Interviewer: What is the target, and where is the site?

Designer: It is a RelE/ParE family toxin from a type II toxin-antitoxin system in the Terrabacteria group. The site spans strands and neighbouring loops, mixing hydrophobic and charged side chains. Every structure and binding effect here comes from computation, not measurement.

Interviewer: The binder is a nanobody, and both chains are numbered sequentially.

Target: MSAWRIKVSHEATSALRRLDRNTQERMKKAIDRLGLDPSPGPGKDIRPVHGVEGLLRLRVGDWRILFTLNKLDREVFILAVRPRGQAYRNT

Starting binder: EVQLVESGGGLVQTGDSLRLSCAASGSYFQYYVVAWFRQAPGKQRELVARVDILGDTTYADFAKVRFTISRDTAKQTVYLQMSSLRPEDTAVYYCAVSAGLREYWGQGTQVTVSS

How do you rate L101F as a first step?

Designer: Neutral, the predictions suggest. In CDR3, the binder's Leu101 rests against target Ser39, Pro40 and Leu69. Phenylalanine also reaches Trp4, Pro38 and Leu56, but backbone hydrogen bonds go, from this position to target Lys71 and from binder Glu1 to target Glu53. Gains and losses may cancel, and the start remains the current lead.

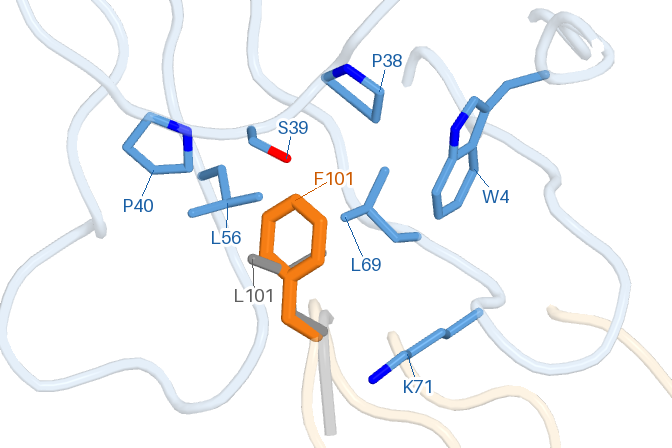
L101F, with the old side chain gray, the new one orange and target residues blue, including Trp4, Pro40 and Leu69. The close-ups each come from a single predicted structure, whose polar contacts are dashed; the text follows the consensus of the predictions, so the two can differ.

Interviewer: After Y32F, how well is it expected to bind?

Designer: Probably about as well as before. Either ring at this CDR1 position only grazes target Glu53, so the hydroxyl seems dispensable. The substitution is not kept.

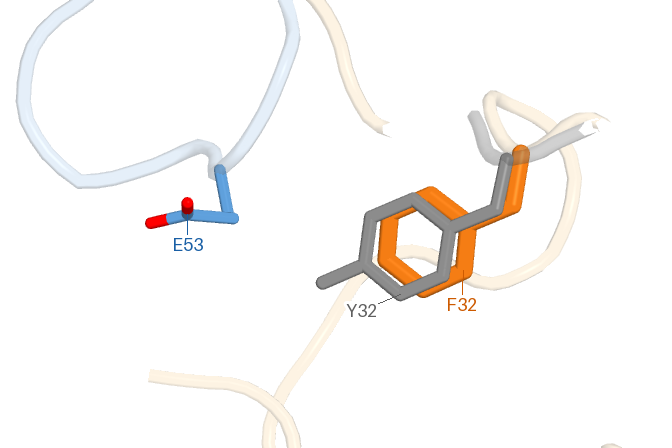
Y32F beside target Glu53.

Interviewer: Does V33I+L54N+G100L make it a weaker binder?

Designer: Yes, it is predicted to be weaker, with no reliable placement. In the current lead, CDR1's Val33 meets target Asn70 and Phe77, CDR2's Leu54 meets Lys7, Ser9 and Phe77, and CDR3's Gly100 skims the surface. Added bulk or lost hydrophobic contact could be responsible.

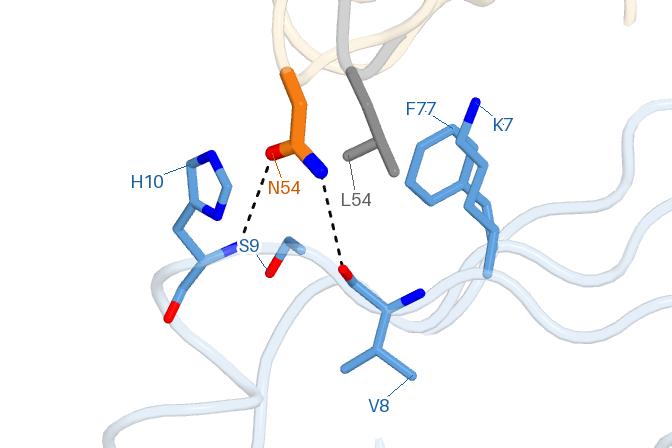
L54N near target Lys7, Ser9 and Phe77.

Interviewer: How would Y104D change engagement?

Designer: It weakens predicted engagement. CDR3's Tyr104 hydrogen-bonds to target Glu53. The variant's geometry is uncertain, but aspartate would plausibly replace that bond with repulsion between negative charges.

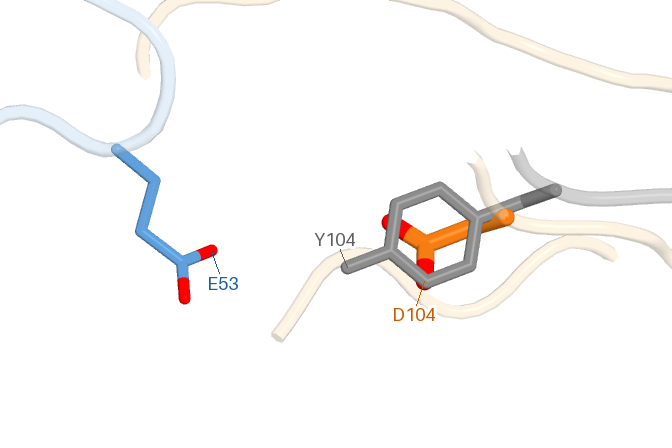
Y104D beside target Glu53.

Interviewer: What would you anticipate from Y32F+L54F+L101F?

Designer: A predicted improvement, and it becomes the current lead. Binder Phe32 now settles against target Glu53, Phe54 adds target Val8 to leucine's contacts, and Phe101 meets target Pro38, Ser39 and Leu69 but lacks the Lys71 bond. Y32F and L101F are each neutral alone, which points to the broader ring at 54, though it may need its companions.

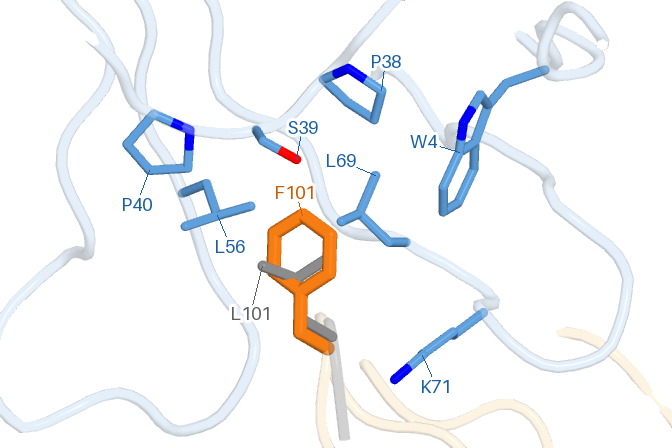
L101F among target Pro38, Ser39 and Leu69.

Interviewer: How do you rate V33Y+D52L+F54S?

Designer: Very harmful in the predictions, leaving no dependable pose. Binder Val33, Asp52 and Phe54 all touch target Phe77, and Asp52, in CDR2, forms a salt bridge with target Lys7. Crowding, lost charge pairing and a missing ring could each contribute.

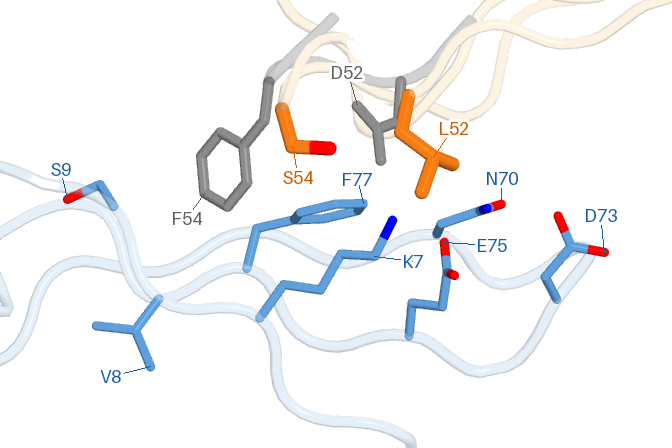
F54S and D52L laid onto the earlier design's pose, near target Lys7, Glu75 and Phe77.

Interviewer: After G100A, how well should it bind?

Designer: About as well as before, by prediction. Binder Gly100 makes a backbone hydrogen bond with target Leu69, whereas alanine leans on target Gly54 and Leu56. That looks like an even trade, and glycine stays.

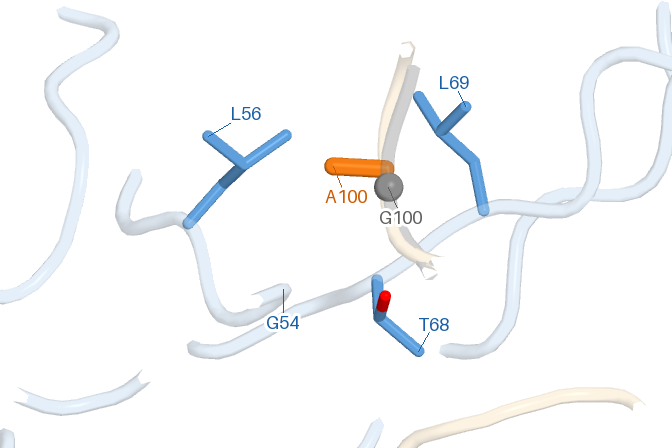
G100A near target Gly54, Leu56 and Leu69.

Interviewer: Does Y31F+F54L weaken binding?

Designer: Yes, computed binding is weaker, and the pose is unresolved. CDR1's Tyr31 lies against target Val52, Leu55, Leu79 and Thr91, hydrogen-bonding to Thr91's backbone. Phenylalanine cannot make that bond, and returning to leucine at 54 removes a ring. Either might matter.

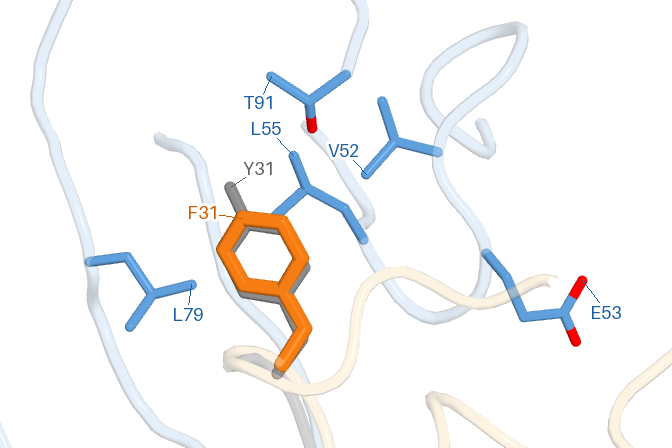
Y31F near target Val52, Leu55, Leu79 and Thr91.

Interviewer: How would Y31T+F54M change engagement?

Designer: It weakens modelled engagement, with no trustworthy new contacts to inspect. Threonine is much shorter than tyrosine, and methionine is flexible where phenylalanine is flat, so the pair may cover the target's hydrophobic surface less well.

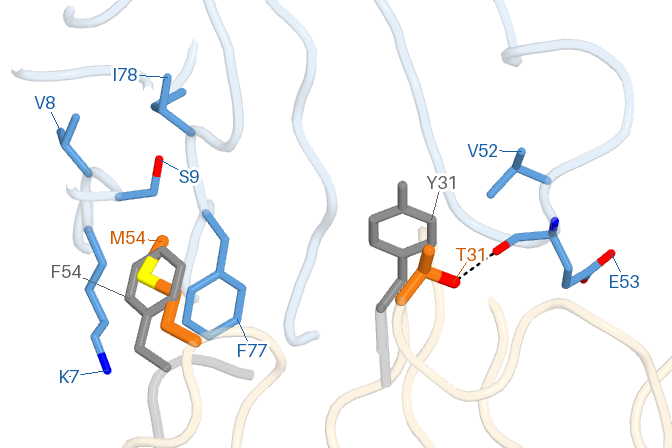
F54M and Y31T with target Lys7, Val52 and Phe77.

Interviewer: What would you expect from Y31R+D52E?

Designer: A predicted decline, without a clear pose. Arginine brings charge to where binder Tyr31 meets hydrophobic residues. Glutamate keeps binder Asp52's charge, but its length could disturb pairing with target Lys7 or increase repulsion from target Glu75.

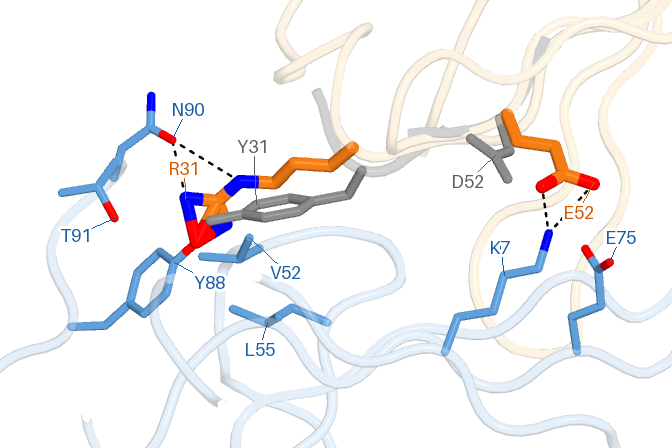
Y31R and D52E with target Lys7, Val52, Leu55 and Glu75.

Interviewer: How do you rate E103V?

Designer: Beneficial, the predictions suggest, and it joins the current lead. CDR3's Glu103 touches target Leu72. Valine touches Lys71 too, and binder Phe101 gains a backbone hydrogen bond to that lysine. A compact hydrophobic group probably suits the leucine and the lysine's hydrocarbon stem.

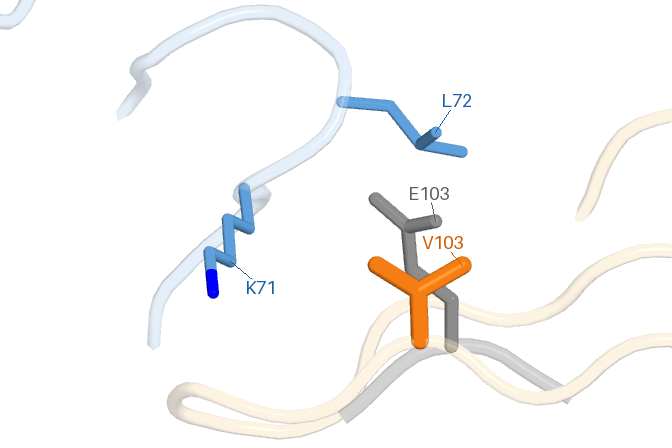
E103V beside target Lys71 and Leu72.

Interviewer: After I53L+S98L+A99P, how well is it expected to bind?

Designer: Probably less well. In CDR2, Leu53 keeps target Phe77 but loses Leu79. In CDR3, Leu98 keeps target Leu72 but gives up serine's Asn70 contact and hydrogen bond to the Lys71 backbone, while Pro99 presses on target Glu53. Binder Val103 also loses target Lys71. The missing serine bond is a plausible cause, though it is not isolated.

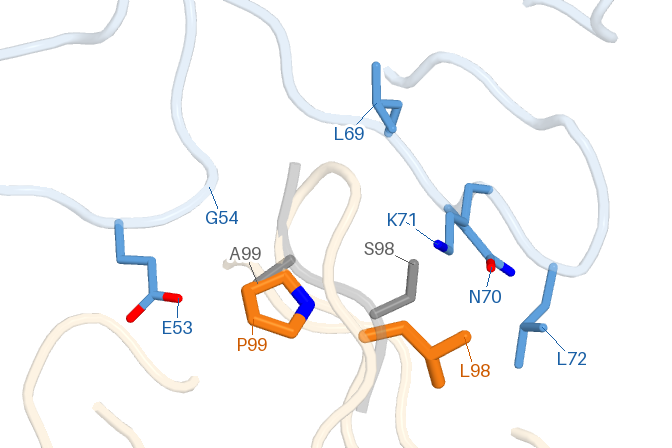
S98L and A99P near target Glu53, Asn70, Lys71 and Leu72.

Interviewer: Does Y28F+F54G make it weaker?

Designer: Yes, far weaker in the predictions, with no settled placement. CDR1's Tyr28 touches target Gly51 and Val52 and hydrogen-bonds to the Gly51 backbone. Binder Phe54 now spans target Lys7, Val8, Ser9, Phe77 and Leu79. Removing that whole side chain probably leaves a gap, but the lost hydroxyl at 28 may also count.

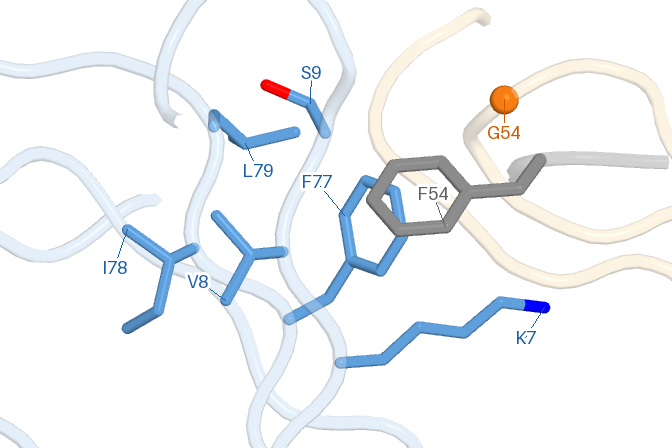
F54G near target Lys7, Val8, Phe77 and Leu79.

Interviewer: How would I53L+D56E change engagement?

Designer: Predicted engagement is essentially unchanged, so neither substitution is kept. Binder Leu53 trades target Leu79 for Thr68 while holding Phe77. Also in CDR2, Glu56 preserves aspartate's salt bridge to target Lys7, so either acid seems to serve.

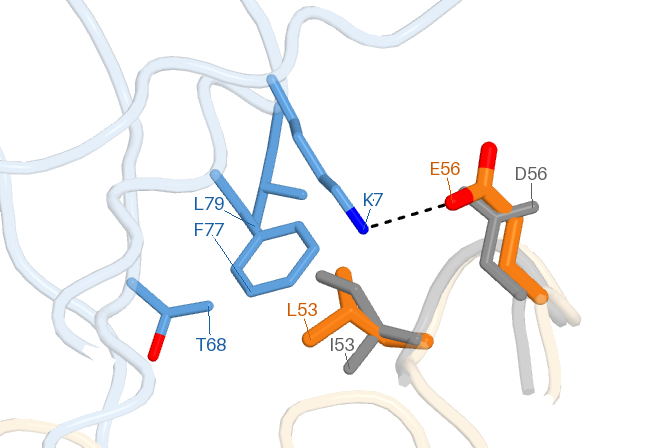
I53L and D56E with target Lys7, Thr68, Phe77 and Leu79.

Interviewer: What would you anticipate from V33H+G100D?

Designer: A decline in computed binding. Binder His33 keeps valine's contacts and hydrogen-bonds to target Thr68, but Asp100 loses the backbone bond glycine now makes to Thr68 and only brushes the target. Binder Tyr104 also loses its bond to target Glu53. A charge near target Leu56 and Leu69 may be unfavorable.

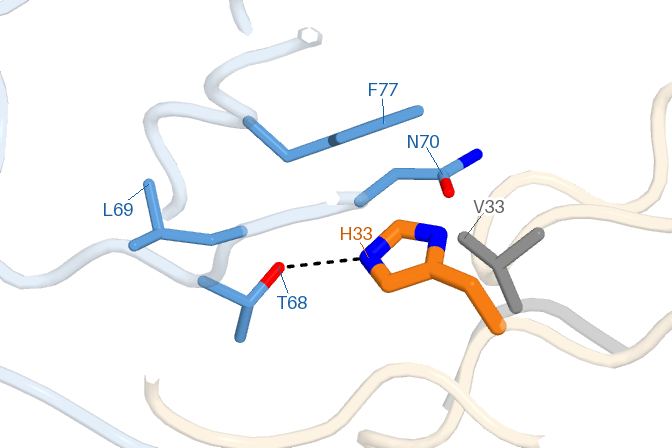
V33H near target Thr68, Asn70 and Phe77.

Interviewer: How do you rate Q30H+V33T?

Designer: Beneficial, by prediction, and it becomes the current lead. In CDR1, His30 rests on target Val52, where glutamine has no steady contact, and Thr33 keeps target Asn70 but leaves Phe77. Binder Phe29 gains target Glu53 and binder Tyr31 gains target Thr68, while binder Tyr28 and Phe32 lose their packing. The loop appears to reseat, and neither substitution can take sole credit.

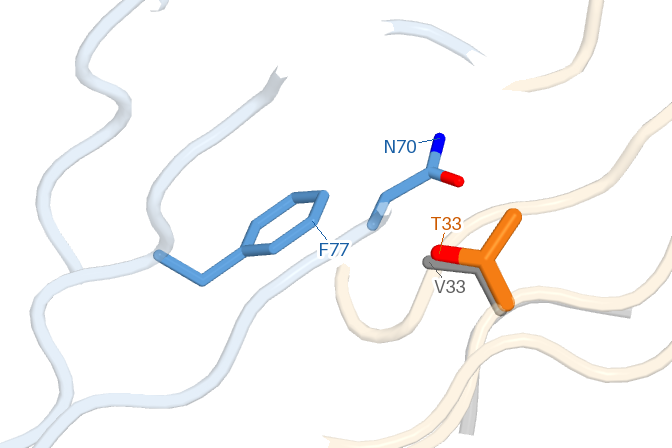
V33T beside target Asn70 and Phe77.

Interviewer: Which design is best overall?

Designer: The one carrying Q30H+Y32F+V33T+L54F+L101F+E103V. It is predicted to bind far better than the start, with moderate confidence in its interface.

Final binder: EVQLVESGGGLVQTGDSLRLSCAASGSYFHYFTVAWFRQAPGKQRELVARVDIFGDTTYADFAKVRFTISRDTAKQTVYLQMSSLRPEDTAVYYCAVSAGFRVYWGQGTQVTVSS

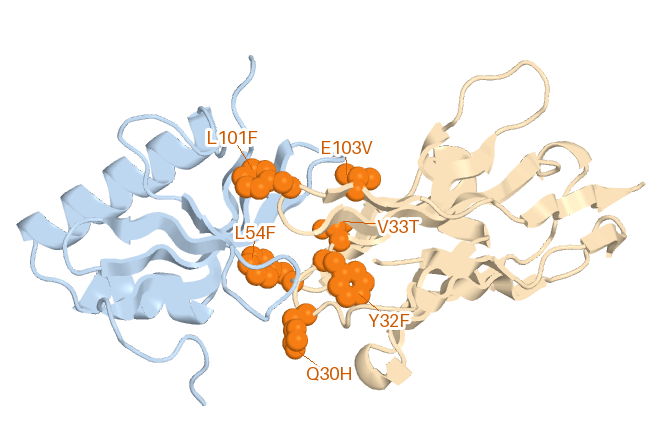
The final complex, with the target pale blue, the binder pale orange and side chains that differ from the start as orange spheres.

Interviewer: What does this target want from a binder?

Designer: The predictions favor aromatic rings at binder positions 31 and 54, covering target Val52, Leu55, Phe77 and Leu79. Around them, binder Asp52 and an acid at 56 pair with target Lys7, and binder Arg50 pairs with target Asp73. Histidine at 30 and threonine at 33 are favored together.

In CDR3, they favor leucine or phenylalanine at 101, valine at 103, a small residue at 100, and hydrogen bonds from Ser98 and Tyr104. They argue against aspartate at 104, beside target Glu53. Less certainly, because these changes come in combinations, they argue against shrinking 31 or 54, replacing Asp52, or adding large side chains at 33, 98 or 100.